# An antibody Fv against Spore-associated protein A

The starting design is an antibody Fv whose heavy-chain and light-chain loops lie across strands and adjoining loops of Spore-associated protein A from Jiangellaceae. All structures and binding effects here are computed rather than measured, and may be mistaken.

Target sequence: MAAAAGPCGSSYRHIGHYPIGSSPVLGYMDVYWSGTTKRNCMVVNHSSATYGIKLYTEASIWPYGWSPPSCPSSVGCDGGMYSYYAGPVYTPAGVDMSNRCLNLKGVVDWTTATRTRVHCG

Starting design: VH: EVQLVESGGGLVQPGGSLRLSCAASGFTFSDFGMNWVRQAPGKGLEWVGQIRGKFPGGTTHYAESVKGRFTISRDDSKNSLYLQMNSLKTEDTAVYYCARLPPSEIYGQYWGQGTTVTVSS VL: DIVMTQTPLSLSVTPGQPASISCKSSQSELETNTAILVNWVLQKPGQSPQRLIYEISNRDSGVPDRFSGSGSGTDFTLKISRVEAEDVGVYYCMQYSDIPTFGQGTKLEIK

Modelled complex:
């Protein structure tokens, strides 16, 4: 029997963990990579401080140099009033991220964190 | 439909105090961070401050120009946002807007019609 | 704090001609590792502000396709391919990668 898949699927491994907010941290941007699909994936998880509390939660991921994805009409963005997480969200299918940098946006309770030019290969 | 209605504006002398209110309807008020934005006569928009949603208990942030003099609060049971303005100066003369300015693509921006504060001798 | 600087501050355009408004942020993405995400907001005469463009290039519902946004890093642009009389007003860039902040505004007039 195969092991249970992670949040992004069985070929994805965790490569990044970035906080949203401070004192306390409200959530985390958890970033994944698949050598099989050549895509990045992200989940925004509530922290222990916000776990189980229904708050606005958003995850957005896109290649550096591209425009941010539209929400909610894009595979790269998920947002809503969530208690635990937003996502998984993915970089565009057919775009090989092996040698590309990544941009991130995470929101928990209207507190935003962004990262640019990360995980470049 | 989302509605934001400001009240409490008026004429006040320098050094005086004034409390503005904003009545919200058409959305779950407690789920959203709220902002005050002002516009001096013939000038552009200036962000005054914000109060976040329910966690952690309405954390506030202020523009440097008003810090220590203005206090934002909210009463979620009354769907109301407040701006307490103390030690008023002539440069505080403006139309004050209550605004829902989410950093999200999923929820729209909404602005009230504004309430006028005039600070003069 | 992030400062948003708009140019030009005033623009007078013949109907049917294009217009372009620039917005620059005070923070470099290289210095902060932070992506700047810009909205464009229009305040028509006598009205409250309304959003046109969110997150650099996405048009809000009902916004005509003659409006387009672009940019990255610290440099952002709003373009109107053919200015119409209904487009008069003051255009603001606004960012919320952190706390919300506005540019100074660009007044668009028809000549």
């Amino acid at each position: 029997m195969a092991a249970a898949a992670g949040p992004c699927g069985s070929s994805y491994r965790h490569i990044g963990h970035y906080p949203i907010g401070s004192s306390p941290v409200l959530g985390y941007m958890d970033v994944y990579w698949s050598g099989t699909t050549k895509r990045n994936c992200m989940v925004v998880n509530h922290s222990s401080a916000t776990y189980g509390i229904k708050l606005y939660t958003e995850a957005s991921i896109w290649p550096y140099g591209w425009s941010p994805p539209s929400c909610p009409s894009s595979v790269g963005c998920d947002g809503g009033m969530y208690s635990y997480y937003a996502g998984p969200v993915y970089t565009p299918a057919g775009v090989d991220m092996s040698n590309r940098c990544l941009n991130l946006k995470g929101v928990v309770d209207w507190t935003t964190a962004t990262r640019t030019r990360v995980h470049c290969g | 439909e989302v509605q934001l209605v400001e009240s409490g504006g008026g004429l006040v002398q320098p050094g005086g105090s004034l409390r503005l209110s904003c009545a919200a309807s058409g959305f779950t008020f407690s789920d959203f961070g709220m902002n005050w934005v002002r516009q001096a006569p013939g000038k552009g928009l200036e962000w005054v401050g914000q109060i976040r949603g329910k966690f952690p208990g309405g954390t506030t942030h202020y523009a440097e120009s008003v810090k220590g003099r203005f206090t934002i609060s909210r009463d979620d049971s009354k769907n109301s946002l407040y701006l307490q303005m103390n030690s008023l100066k002539t440069e505080d003369t403006a139309v004050y807007y209550c605004a829902r300015l989410p950093p999200s693509e999923i929820y729209g921006q909404y602005w009230g019609q504004g309430t006028t504060v005039t600070v003069s001798s | 704090d992030i400062v948003m600087t708009q140019t030009p501050l005033s623009l007078s355009v013949t109907p049917g001609q294009p217009a372009s408004i620039s917005c620059k942020s005070s923070q470099s993405e290289l210095e902060t590792n932070t992506a700047i995400l810009v909205n464009w907001v229009l305040q028509k005469p006598g009205q409250s502000p309304q959003r046109l463009i969110y997150e650099i290039s996405n048009r809000d519902s009902g916004v005509p396709d003659r409006f387009s946004g672009s940019g990255s890093g610290t440099d952002f642009t709003l373009k109107i391919s053919r200015v119409e009389a209904e487009d008069v007003g003051v255009y603001y860039c606004m960012q919320y990668s952190d706390i919300p902040t506005f540019g100074q505004g660009t007044k668009l007039e028809i000549k």

Numbering runs sequentially along each chain. Heavy-chain Phe32, Pro102, Pro103 and Tyr107 gather around target Trp110, with heavy-chain CDR-H2 alongside. Light-chain CDR-L1 forms backbone hydrogen bonds to target Thr114 and Thr116, while light-chain Glu55 makes a salt bridge with target Lys105.

## The heavy-chain loops

The first mutant combines heavy-chain Pro103 to Phe with heavy-chain Glu105 to Lys. The proline rests on target Trp110 and hydrogen-bonds through its backbone to target Lys105, while the glutamate lies against target Cys71. If these swaps are engineered into the binder, the target is predicted to find it a far looser partner. No reliable bound arrangement emerges. Added bulk or reversed charge could be responsible, but the effects cannot be separated.

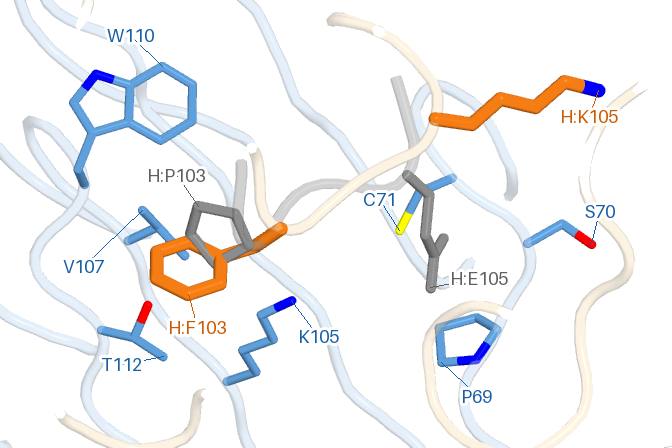
Heavy-chain Pro103 to Phe and Glu105 to Lys, with old side chains gray, new ones orange and target residues, including Cys71, Lys105 and Trp110, blue. Throughout, dashed lines are the polar contacts of just the one model drawn; the text follows the consensus of the predictions, so the two can differ.

The next mutant pairs heavy-chain Pro56 to Asn with heavy-chain Glu105 to Tyr. This proline only grazes target Asp109, and the glutamate meets target Cys71. The predicted effect on binding is strongly negative, so the starting design remains the running best. Again the binder cannot be placed with confidence. Both mutants remove the glutamate, which suggests that it matters, although neither changes it alone.

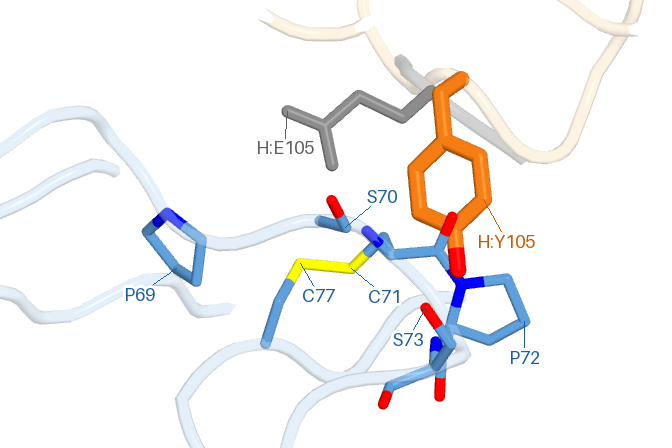
Heavy-chain Glu105 to Tyr, overlaid on the earlier design's pose near target Ser70, Cys71 and Pro72.

## Target Trp110 and the strand beyond it

Light-chain Ser97 to Met alters a CDR-L3 residue that just brushes target Thr112. The modelled interaction gains considerable strength over the running best, and the swap is carried forward. The methionine presses against target Thr112, and their backbones form a hydrogen bond. Elsewhere, heavy-chain Arg52 gains a bond to the backbone of target Asp109, while light-chain Leu30 and Leu37 leave target Arg117 and Trp62, respectively. The longer side chain plausibly helps seat its loop against the strand.

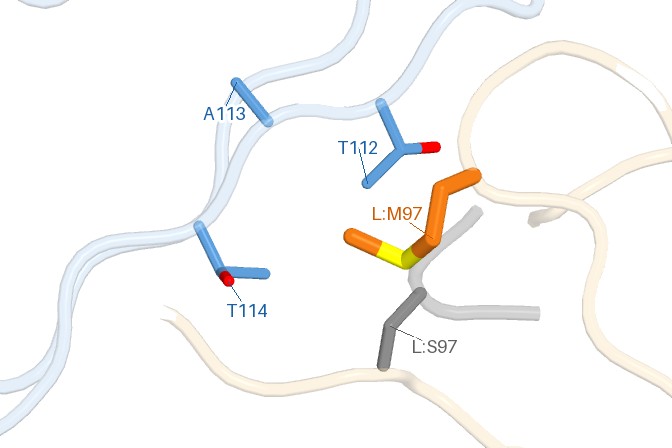
Light-chain Ser97 to Met beside target Thr112, Ala113 and Thr114.

Heavy-chain Arg52 to Tyr replaces a side chain that hydrogen-bonds to target Thr111 and the backbone of target Asp109. The computed result is much weaker binding, and the arginine stays. No dependable model of this complex is available. A likely explanation is that arginine's flexible arm and branched hydrogen-bonding tip reach acceptors that a rigid ring with a single hydroxyl cannot.

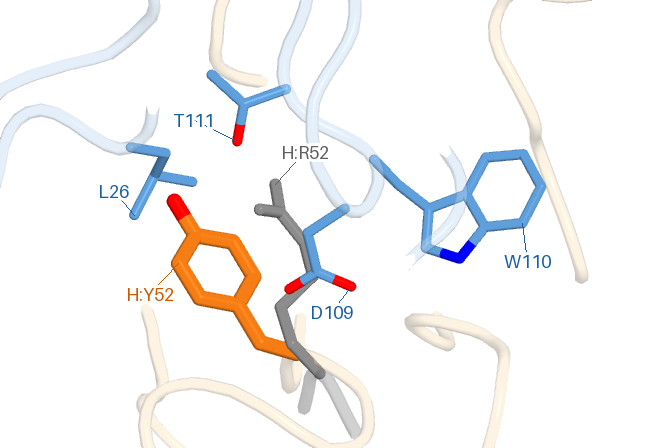
Heavy-chain Arg52 to Tyr near target Asp109, Trp110 and Thr111.

Light-chain Thr34 to Val exchanges a hydroxyl for a methyl group in a CDR-L1 residue resting on target Arg115. For binding to the target, the swap is expected to be inconsequential, and it is not retained. The valine only skims target Thr114, Arg115 and Thr116. Light-chain Ala35 gains contact with target Thr116, while light-chain Asp98 loses a hydrogen bond to target Thr111. These small changes may offset one another.

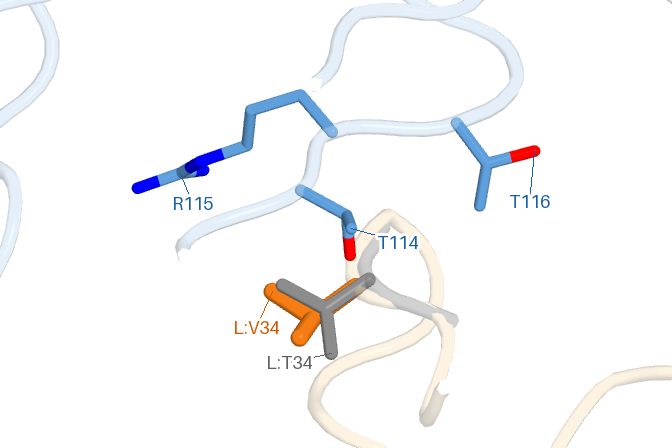
Light-chain Thr34 to Val alongside target Thr114, Arg115 and Thr116.

Another mutant combines heavy-chain Gly33 to Pro with light-chain Met97 to Ser. The glycine, in CDR-H1, scarcely reaches target Trp110, while the methionine holds its packing and backbone bond with target Thr112. With both swaps built in, the target should find the binder a tighter partner, by prediction, and this becomes the running best. The proline lies against target Trp110, and the restored serine again only brushes target Thr112. Light-chain Leu30 and Leu37 recover their earlier contacts, while heavy-chain Pro103 loses its backbone bond.

This design differs from the start only at heavy-chain Pro33, so its predicted advantage over the start belongs to that residue. Proline probably supplies a nonpolar surface for the target's indole ring while stiffening the loop. Whether removing the methionine helps is unknown, because it is never combined with this proline.

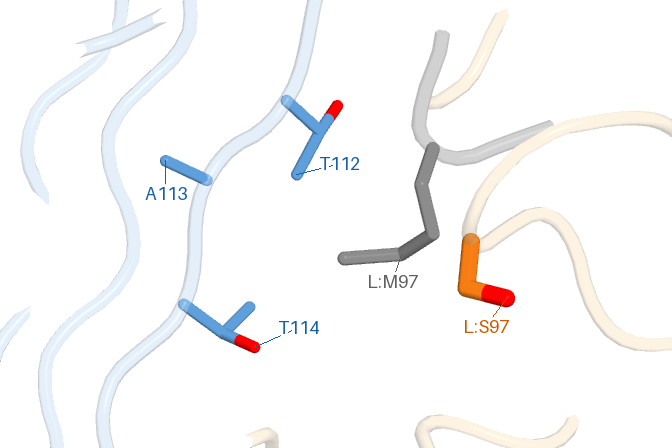
Light-chain Met97 to Ser beside target Thr112, Ala113 and Thr114.

## Around target Ser70 and Lys105

Light-chain Asn58 to Thr changes a CDR-L2 residue that leans on target Ser70. The modelled interaction keeps about the strength of the running best, which retains its asparagine. The threonine makes only glancing contact with target Ser70, and light-chain Leu30 leaves target Arg117. Close packing at this spot seems to contribute little.

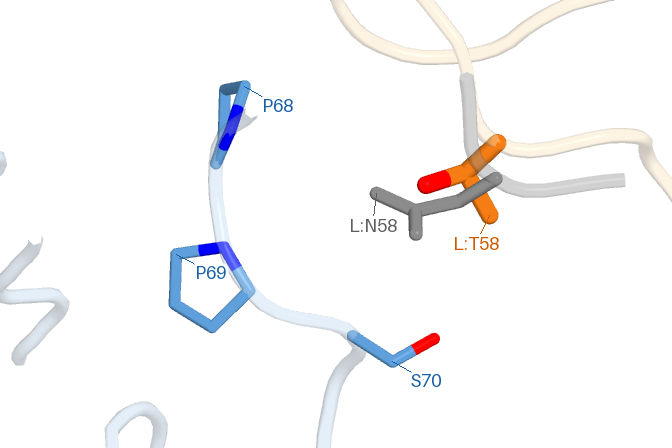
Light-chain Asn58 to Thr near target Pro68, Pro69 and Ser70.

Heavy-chain Ile106 to Pro replaces a CDR-H3 side chain lodged against target Cys71 and Gly79. The computation gives weaker binding, and the isoleucine is kept. The proline touches target Pro72 instead, and neighbouring heavy-chain Glu105 loses its hydrogen bonds to target Ser70 and the backbone of target Cys71. Proline's shorter reach and constrained backbone probably disturb both its own fit and its neighbour's.

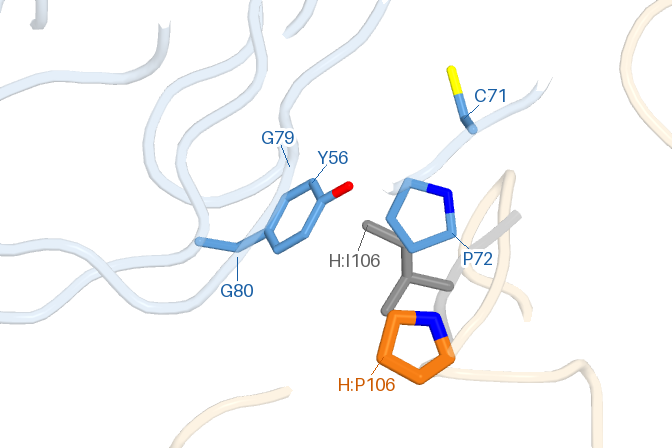
Heavy-chain Ile106 to Pro among target Tyr56, Cys71, Pro72 and Gly79.

Heavy-chain Pro103 to Glu puts a charged side chain where a ring rests on target Trp110. For binding to the target, the swap is predicted to be harmful, and it is set aside. The glutamate makes a backbone hydrogen bond to target Lys105, but no salt bridge, and it does not pack against the tryptophan. Light-chain Tyr54 also loses its hydrogen bond to that lysine. Although heavy-chain Ser104 now meets target Trp110, this apparently cannot replace the proline's shape and rigidity.

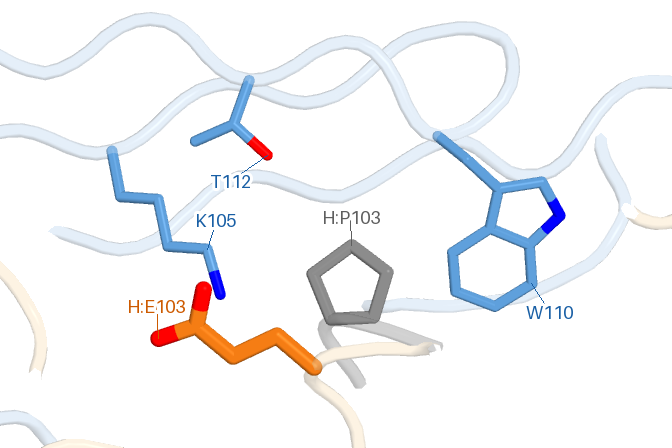
Heavy-chain Pro103 to Glu near target Lys105, Trp110 and Thr112.

## CDR-H2 and the light-chain loops

Heavy-chain Pro56 to Lys alters a position with no consistent target contact in the running best. The computed effect on binding is positive, and the swap is carried forward. The lysine lies against target Leu26, which heavy-chain Phe55 no longer touches. No salt bridge appears, so the benefit may come from the long hydrocarbon portion of lysine reaching a nonpolar neighbour.

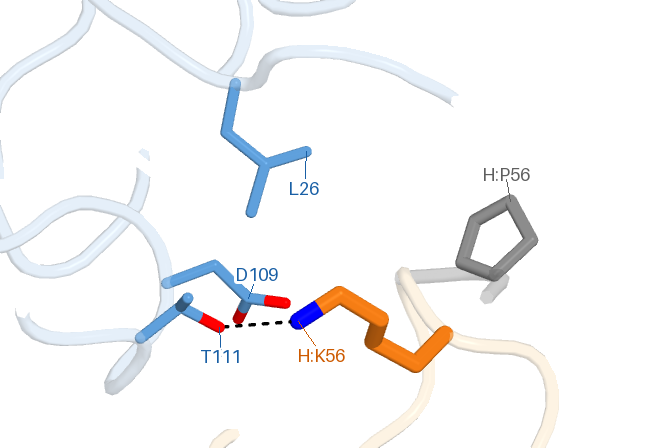
Heavy-chain Pro56 to Lys near target Leu26, Asp109 and Thr111.

Heavy-chain Arg52 to Gln comes together with light-chain Glu55 to Val. The arginine rests on target Trp110 and hydrogen-bonds to target Thr111 and the backbones of target Asp109 and Trp110. The glutamate forms the salt bridge with target Lys105. If both swaps are introduced, the target is expected to find the binder a much looser partner, and neither is kept. The complex cannot be modelled reliably. Losing charged anchors on both chains is a plausible cause, though the share of each is unknown.

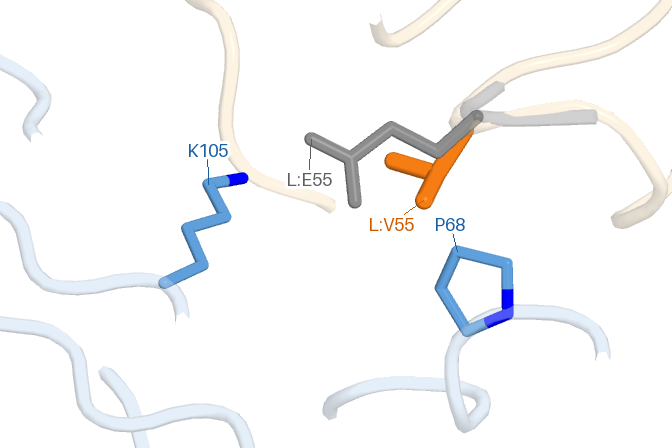
Light-chain Glu55 to Val, overlaid on the earlier design's pose near target Pro68 and Lys105.

Light-chain Asn33 to Thr changes a CDR-L1 residue whose backbone pairs with that of target Thr116. The modelled interaction loses strength against the running best, so the asparagine stays. The backbone bond survives, but light-chain Glu29 leaves target Thr116, and light-chain Glu55 sits near the like charge of target Glu58. The threonine's own contacts do not explain the loss, though its branching close to the backbone may shift the loop.

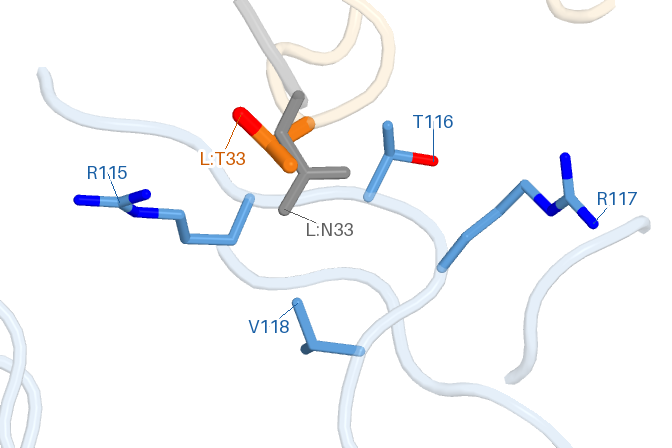
Light-chain Asn33 to Thr alongside target Arg115, Thr116 and Arg117.

## CDR-H3 and the target's aromatic residues

Heavy-chain Pro102 to Asp and heavy-chain Pro103 to Arg together replace adjacent rings that lie against target Trp110. Binding is computed to be far weaker, and both prolines stay. No trustworthy placement of the binder emerges. Flexible, charged residues probably suit this aromatic surface poorly, as the earlier glutamate at heavy-chain position 103 suggests, but neither swap can be blamed individually.

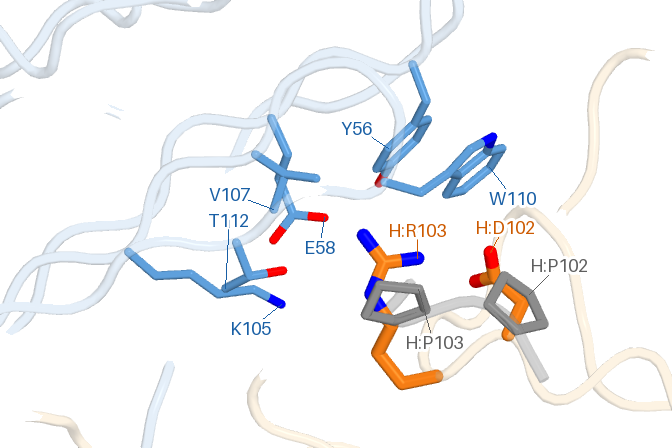
Heavy-chain Pro102 to Asp and Pro103 to Arg, overlaid on the earlier design's pose near target Tyr56, Lys105 and Trp110.

Heavy-chain Tyr107 to Asn shortens a side chain that spans target Tyr56, Met81 and Trp110. For binding to the target, the swap is predicted to be very harmful, and the running best stands. The asparagine keeps contact only with the tryptophan, and light-chain Tyr54 loses its bond to target Lys105. A small polar amide presumably cannot cover the broad nonpolar patch that the ring occupies.

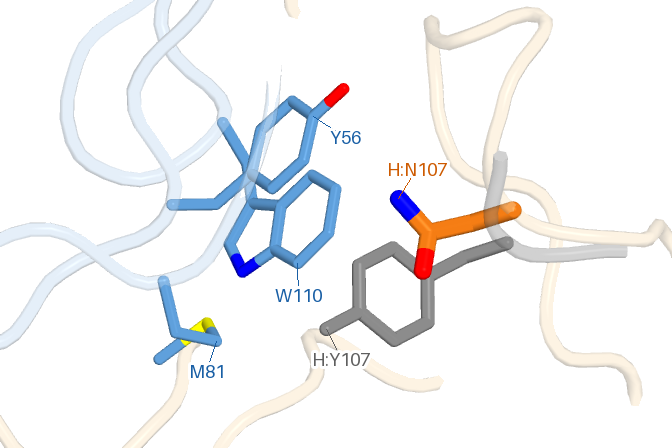
Heavy-chain Tyr107 to Asn among target Tyr56, Met81 and Trp110.

## The whole interface

The best design of the series carries heavy-chain Gly33 to Pro and heavy-chain Pro56 to Lys, with the starting light chain. It is predicted to bind far better than the start, and its interface is modelled with confidence.

Best design: VH: EVQLVESGGGLVQPGGSLRLSCAASGFTFSDFPMNWVRQAPGKGLEWVGQIRGKFKGGTTHYAESVKGRFTISRDDSKNSLYLQMNSLKTEDTAVYYCARLPPSEIYGQYWGQGTTVTVSS VL: DIVMTQTPLSLSVTPGQPASISCKSSQSELETNTAILVNWVLQKPGQSPQRLIYEISNRDSGVPDRFSGSGSGTDFTLKISRVEAEDVGVYYCMQYSDIPTFGQGTKLEIK

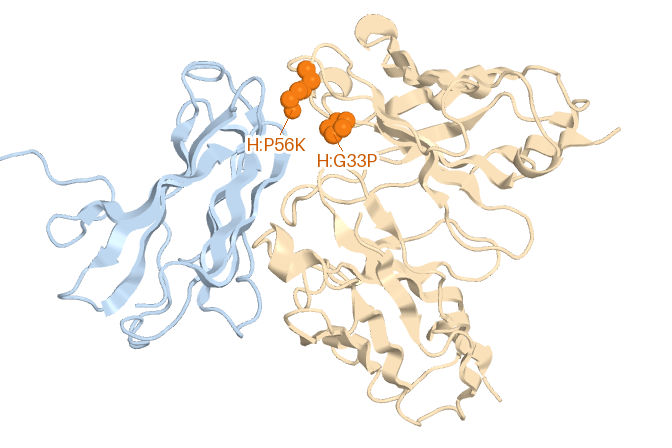
The whole final complex, with the target pale blue, the binder pale orange and heavy-chain Pro33 and Lys56 as orange spheres.

The predictions favor a binder that surrounds target Trp110 with rings: heavy-chain Pro33, Pro102 and Pro103, plus an aromatic heavy-chain Tyr107 that also reaches target Tyr56 and Met81. They favor arginine at heavy-chain position 52 for hydrogen bonding, a long side chain such as lysine at heavy-chain position 56, and a branched nonpolar one at heavy-chain position 106. Asparagine is preferred to threonine at light-chain position 33. Light-chain Met97 helps in the starting background, while light-chain positions 34 and 58 tolerate the modest swaps tried.

The predictions disfavor charge in place of the CDR-H3 prolines, proline at heavy-chain position 106, a small polar residue at heavy-chain position 107, and tyrosine at heavy-chain position 52. They also support keeping heavy-chain Glu105 and light-chain Glu55, although the evidence for these, as for heavy-chain Pro102, comes only from paired swaps.